Review of a minibinder against an Atopobium DUF4256 protein

The starting design was a 63-residue, three-helix minibinder against the DUF4256 domain-containing protein from Atopobium, of which the sequence below may be one domain. All structures and binding effects described here were computed, and none was measured.

Target: MELSELLAVLQTRFERHTERHPTISWDLVSHAIAASKDAQTALYAMESTGGEPDVIEALATPEYAILFVDCYAKPTKDRTSLCYDHEVLINRKKNPPRSSVEDVIAAWGSSACLLTEAEYHLIQQVVELDTKVSCWVATPQDLRSHGGALFCEKRYGRVFTFHNGADSYYGSRGFRTMVCL

Starting binder: GIELGEAKTYEQLLKWAEENPLAEAHYVEMRLDKLLNYIDVDSEKMKEDIEKIEEIIEKMRDR

This is the structural model for those sequences.
């Protein structure tokens, strides 16, 4: 996929969902993408794995005004059936998954990273996510050191944060990344 | 019937899931993963049972 094709896909999605970024122009976004090789690398990987990335204005910080987030409605096979990180992948004795979320994201070779729990809950105020599936989120080290990892979903109109063993994996659990421009 | 925690084989978990269609998918998923940590999947019967369990989980999550 050429950069021009990627930009066209992103622009179409951007303009279709103006509620996600009500004050940000596409011109600002396209210039930011063109200026960042890291963002281009991240967005190619996010789009090619079915992430359907879009800008979520509500996530803006003093440092970054443009933050792309995976906004897919249904995860592709590239996004599911993965355990949380490399450590639990290599230490799982029976029936290990094909890879981990950490290893998949690392292979993209970009600064894209998992959403935190706080970021996930904030995005859910703008985009309805994971009503039939769930989503690994970045897990604080103190919790992870005890063997677990966090995932989120929306059920009954409410966003929940749950926990599971970091080595678990399901066809109904994906992941979402963010890249800052 | 047995309790979920008493399902110690893929066949027993499948039977439990079939008998408890109103259960939350999450509990069946967690039990399936626990079995996958203990039992090698080395027969066609086991693969078939797992596939059927995953189909039931999908139906539960569609509710």
């Amino acid at each position: 996929m050429e950069l021009s094709e990627l930009l066209a896909v992103l622009q179409t999605r951007f303009e279709r969902h103006t509620e996600r970024h009500p004050t940000i122009s596409w011109d600002l976004v396209s210039h930011a993408i063109a200026a960042s090789k890291d963002a281009q690398t991240a967005l190619y990987a996010m789009e090619s794995t079915g992430g359907e990335p879009d800008v979520i204005e509500a996530l803006a910080t003093p440092e970054y005004a443009i933050l792309f987030v995976d906004c897919y409605a249904k995860p592709t096979k590239d996004r599911t059936s993965l355990c949380y990180d490399h450590e639990v992948l290599i230490n799982r004795k029976k029936n290990p998954p094909r890879s981990s979320v950490e290893d998949v994201i690392a292979a993209w070779g970009s600064s894209a990273c998992l959403l935190t729990e706080a970021e996930y809950h904030l995005i859910q105020q703008v985009v309805e996510l994971d009503t039939k599936v769930s989503c690994w989120v970045a897990t604080p080290q103190d919790l992870r050191s005890h063997g677990g990892a966090l995932f989120c979903e929306k059920r009954y109109g409410r966003v929940f944060t749950f926990h599971n063993g970091a080595d678990s994996y399901y066809g109904s659990r994906g992941f979402r990344t963010m890249v800052c421009l | 019937g047995i309790e979920l925690g008493e399902a110690k084989t893929y066949e027993q978990l499948l039977k439990w899931a079939e008998e408890n269609p109103l259960a939350e998918a999450h509990y069946v998923e967690m039990r399936l993963d626990k079995l996958l940590n203990y039992i090698d999947v080395d027969s066609e019967k086991m693969k078939e049972d797992i596939e059927k369990i995953e189909e039931i989980i999908e139906k539960m999550r569609d509710r």

The binder lay with its second helix along the target's loops. From that helix, E29 and D33 both rested against target Y170. E29 also hydrogen-bonded to target S172, while D33 formed a salt bridge with target R92 and sat near the like charge of target D167. Binder L36, I39 and V41 gathered around target N95, and binder D40 paired with target K94. At the C-terminal end, binder R61 and D62 met target K132. Near the start of the second helix, binder E24 and H26 reached target Y156 and F151, respectively.

Round 1. N37->D/Y38->D, in the second helix, was predicted to be tolerated, ranking about level with the parent sequence, the best design so far, which was retained. Binder N37 had hydrogen-bonded to target D167, whereas aspartate set a like charge beside it. Position 38 only grazed target K94 before and after. New contacts from binder L36 to target Y169 and binder E58 to target K74 may have offset the lost bond.

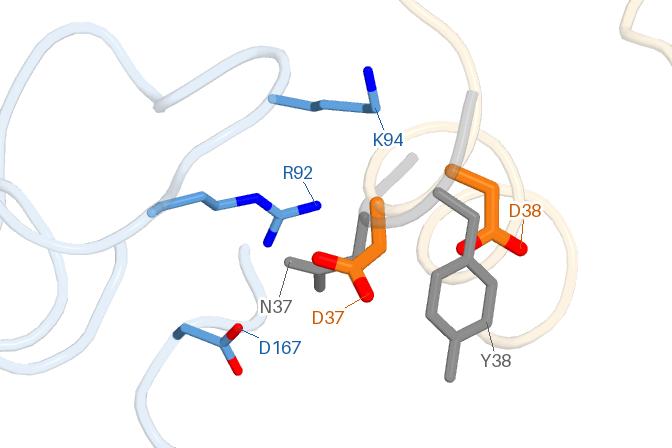
N37->D/Y38->D near target R92, K94 and D167, with old side chains in gray, new ones in orange and target residues in blue. Each close-up shows one of several predicted models, with close polar atoms joined by dashes; the text counts only contacts that most of the models share.

Round 2. E29->K/R61->K was strongly disfavored by the calculation. The variant could not be placed reliably, so its contacts were unknown. Lysine reversed the charge at binder position 29, which had hydrogen-bonded to target S172. It also altered the third-helix side chain that had paired with target E153 beside the positive R155. Either replacement could have been responsible.

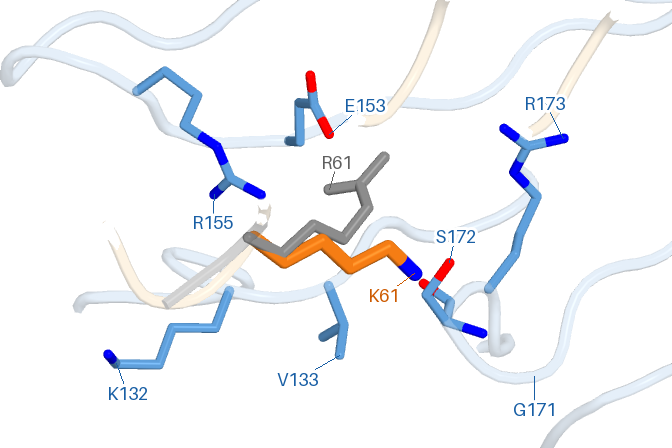
R61->K near target K132, E153 and R155, with the variant laid onto the parent's pose.

Round 3. Y10->F/D33->N ranked worse and gave no dependable pose. Binder Y10, in the first helix, had only brushed target N95. Asparagine kept the size of D33 but lacked the charge for a salt bridge with target R92, making it the likelier cause, although the two were not separated.

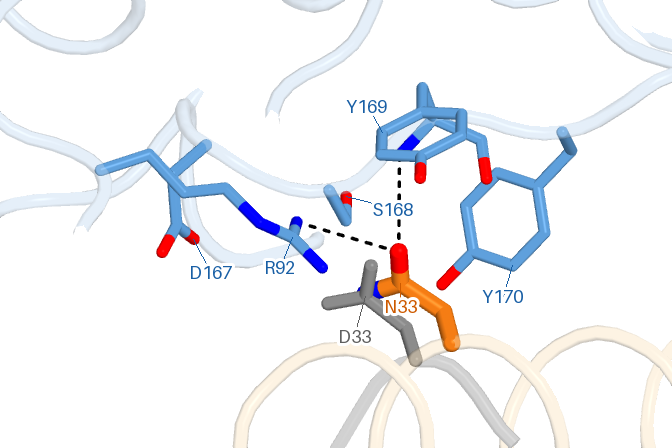
D33->N near target R92, D167, S168 and Y170.

Round 4. E29->I/D33->T was predicted to be severely damaging, and the binding mode became uncertain. Both acids on this face of the second helix were gone, which presumably cost the bonds to target S172 and R92. Beta-branched residues also tend to suit helices poorly.

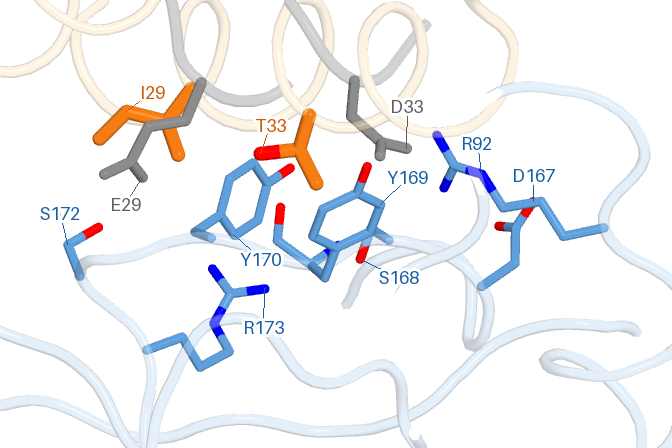
E29->I/D33->T near target R92, Y170 and S172, with the variant laid onto the parent's pose.

Round 5. L36->A/R61->K ranked far below the parent sequence, with no trustworthy pose. Alanine could still offer the backbone hydrogen bond that binder L36 made to target N95, but little of leucine's packing surface. Since R61->K had also appeared in round 2, the loss could not be assigned to alanine alone.

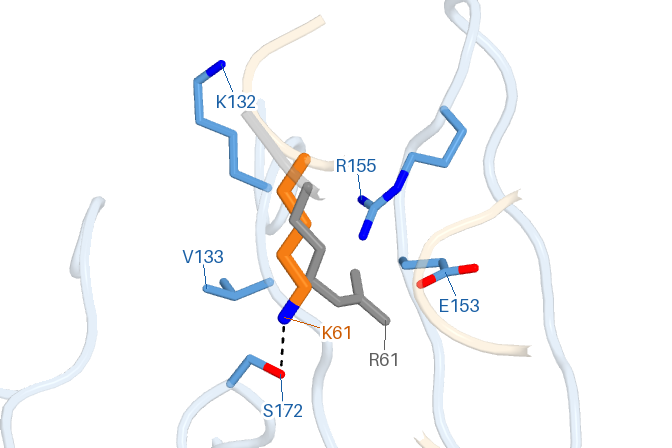
R61->K near target K132, E153 and R155.

Round 6. D40->Y was computed to be unfavorable. The aspartate, in the loop after the second helix, had formed a salt bridge with target K94. The variant's position was unresolved, but a bulky, neutral ring may have been a poor match for this lysine-rich target loop.

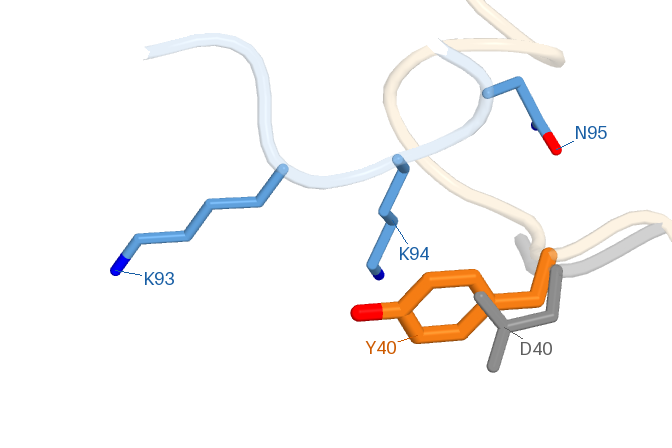
D40->Y near target K93, K94 and N95.

Round 7. R61->Y left the ranking essentially unchanged and was not carried forward. Tyrosine stayed against target K132 and reached S172, giving up both the salt bridge with target E153 and the like-charge approach to R155. Elsewhere, binder E29 gained a bond to the target S172 backbone and binder L36 met target Y169, while binder E24 and H26 lost their contacts. A positive charge at 61 therefore seemed dispensable.

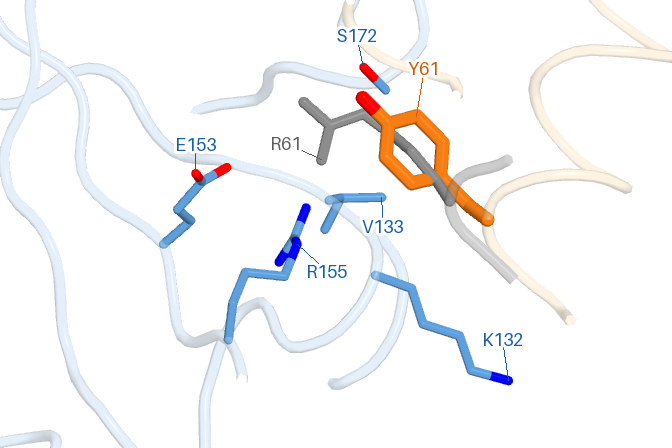
R61->Y near target K132, E153, R155 and S172.

Round 8. The calculation disfavored L36->I, and no reliable pose emerged. The two residues are isomers, so this pointed to shape. Branching nearer the backbone may have disturbed the end of the second helix, where the leucine had lain against target N95 and bonded to it through the main chain.

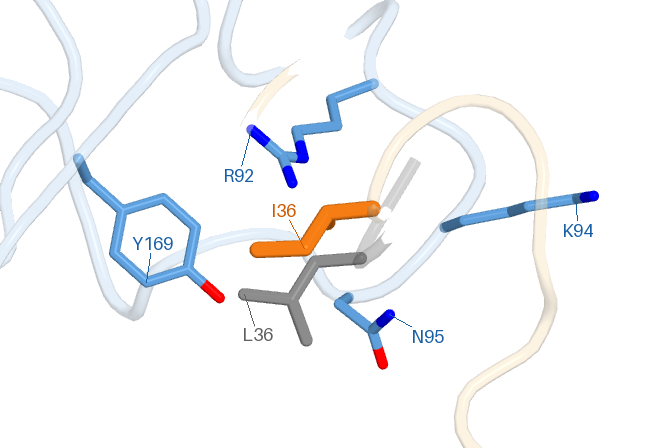
L36->I near target R92, K94, N95 and Y169.

Round 9. E24->F/V41->L ranked worse, leaving the placement in doubt. Phenylalanine could not reproduce the side-chain hydrogen bonding of binder E24, which had bonded to target Y156, and leucine added bulk where binder V41 met target N95. The share of each loop replacement was unknown.

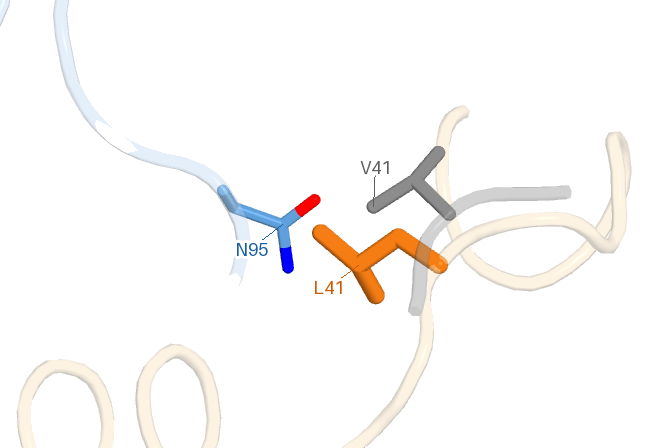
V41->L beside target N95.

Round 10. For D33->I/D40->Y, the computed effect was highly unfavorable, and no pose could be trusted. The pair removed the acidic partners of target R92 and K94. The drop exceeded that of D40->Y alone, suggesting that isoleucine at 33 carried its own cost.

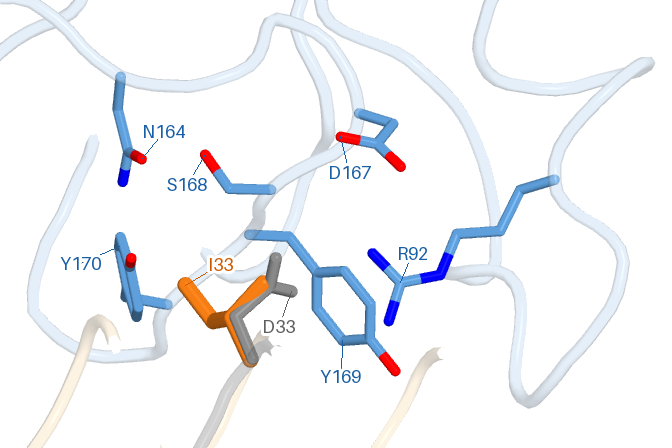
D33->I near target R92, S168 and Y170, with the variant laid onto the parent's pose.

Round 11. D33->N/L36->I was predicted to be very damaging, more so than L36->I alone. The contacts were again indeterminate, but the comparison implied that even the closest neutral analogue of aspartate served poorly opposite target R92.

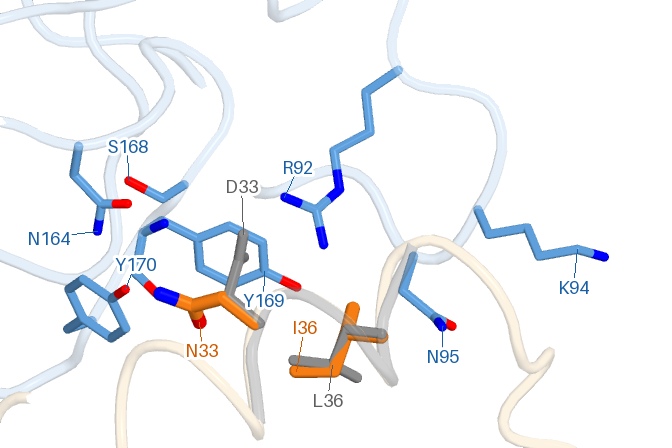
D33->N/L36->I near target R92, N95 and Y169, with the variant laid onto the parent's pose.

Round 12. L36->I/I39->L ranked below the parent sequence and lacked a convincing pose. Both binder positions had used their backbones to hydrogen-bond to target N95. The result resembled that of L36->I alone, so leucine in the loop at 39 offered no evident rescue.

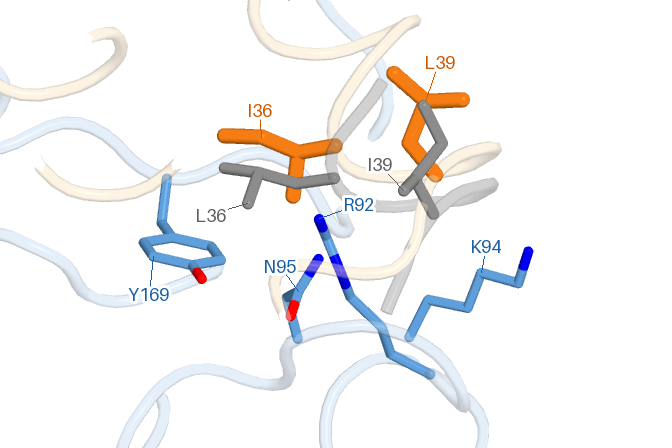
L36->I/I39->L near target K94, N95 and Y169.

Round 13. V41->N was computed to be unfavorable. Binder V41 had supplied a compact nonpolar surface against target N95. With the new pose uncertain, one could only infer that a polar amide substituted poorly for that packing.

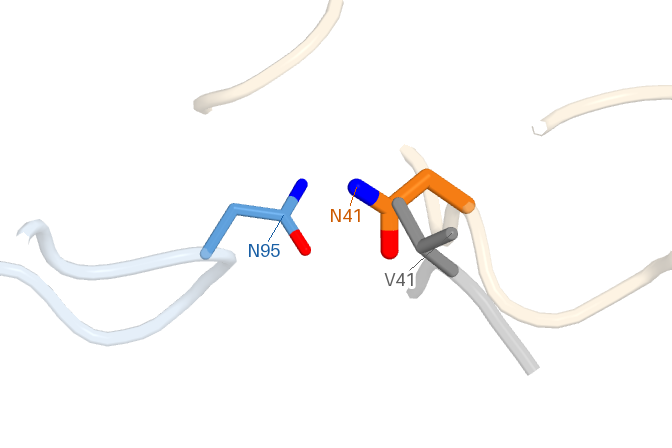
V41->N beside target N95.

Round 14. D40->E/R61->Q was favored by the calculation and became the parent sequence. Binder E40 only skimmed target K93, K94 and N95, without the former salt bridge. Binder Q61 hydrogen-bonded through its backbone to target K132, and the charge interactions with target E153 and R155 disappeared. Binder L36 gained target Y169 and binder E58 paired with target K74, while the D33 bridge to target R92 and the contacts of binder E24 and H26 were lost. Removing a positive charge from a basic neighborhood may have helped, but tyrosine had done that without gain, and neither replacement was tested alone.

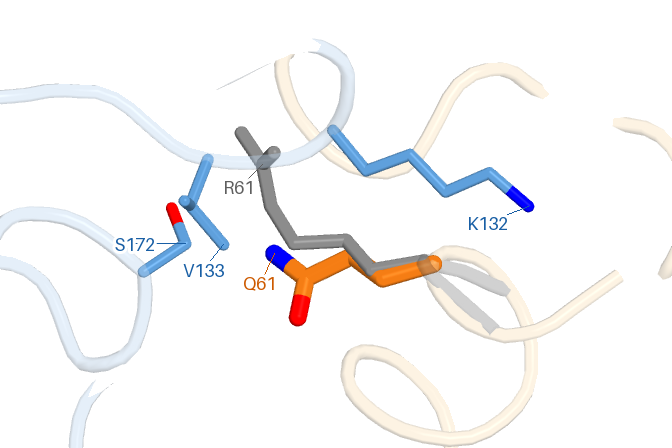
R61->Q near target K132, V133 and S172, with the old binder laid onto the new pose.

Round 15. D62->K ranked far worse. In the new parent sequence, this aspartate near the binder's C-terminus formed a salt bridge with target K74. The variant had no reliable pose, but reversing the charge probably turned attraction into repulsion.

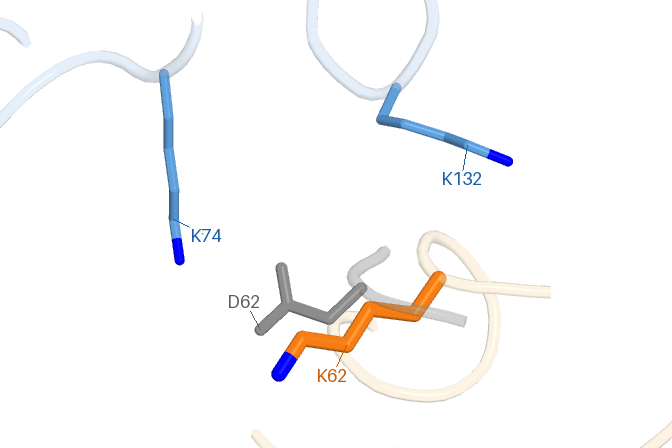
D62->K near target K74 and K132.

Round 16. H26->G/E29->D was predicted to be highly advantageous and was carried forward. Binder H26 had no stable target contact by then, and glycine came only lightly against target Y170 and S172. Binder D29 kept the glutamate's contacts with target Y170 and S172, and added packing against target G171 and a hydrogen bond to its backbone. Binder E24 formed a salt bridge with target R155, and binder D33 regained target R92 and S168. The shorter acid and the missing histidine ring may together have let the helix sit closer, though their contributions were not separated.

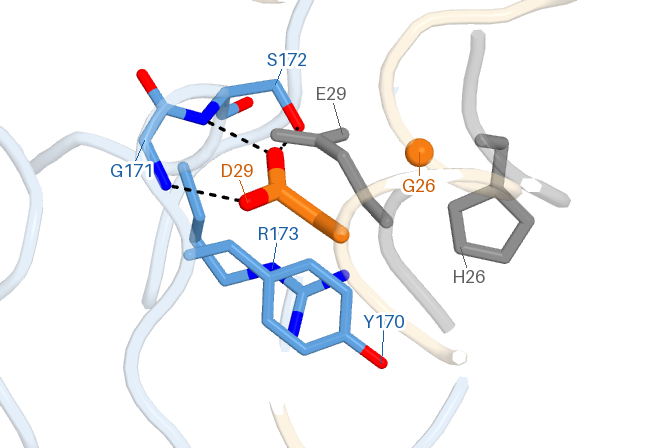
H26->G/E29->D near target Y170, G171 and S172.

Round 17. Y38->E ranked better and was kept. Both side chains, at the end of the second helix, made only marginal contact with target K94, so the contacts did not explain the gain. Longer-range attraction to the target's lysines was possible, although aspartate here had brought no net benefit when combined with N37->D.

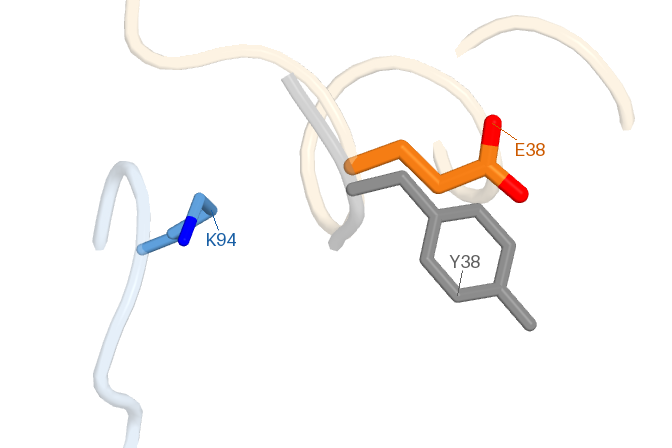
Y38->E beside target K94.

The best design overall was that of round 17, carrying H26->G/E29->D/Y38->E/D40->E/R61->Q. It ranked far above the start, and its interface was predicted with confidence.

Final binder: GIELGEAKTYEQLLKWAEENPLAEAGYVDMRLDKLLNEIEVDSEKMKEDIEKIEEIIEKMQDR

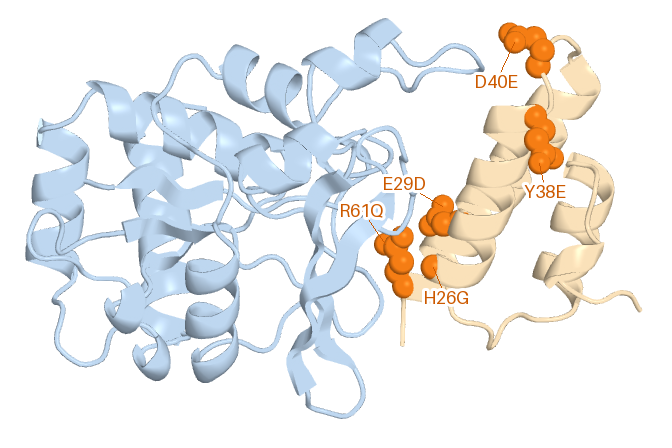
The final complex, with the target in pale blue, the binder in pale orange and side chains that differ from the start as orange spheres.

On this target, the predictions favored an acidic binder face with a few closely fitted nonpolar residues. At its center were binder D29, a short acid bonding to the target backbone at G171 and S172, and binder D33, paired with target R92 and resting on S168 and Y170. Around target N95, the calculations preferred leucine at binder 36, which also reached target Y169, and valine at 41, with backbone hydrogen bonds from 36, 39 and 41. On the third helix, binder I57 covered target G171 and S172, and the neutral Q61 lay against target K74 and V133 while bonding to the G171 backbone. Acids completed the modelled interface: binder E58 with target K74 and K77, binder D62 with target K74, and binder E24 with target R155. Glutamate at binder 38 was favored, as were glycine at 26 and glutamate at 40 within their pairs.

The predictions argued against lysine at binder 62, isoleucine at 36, tyrosine at 40, asparagine at 41 and loss of the acid at 33. Lysine or isoleucine at 29 and lysine at 61 also accompanied large predicted losses, though only in combination with other replacements.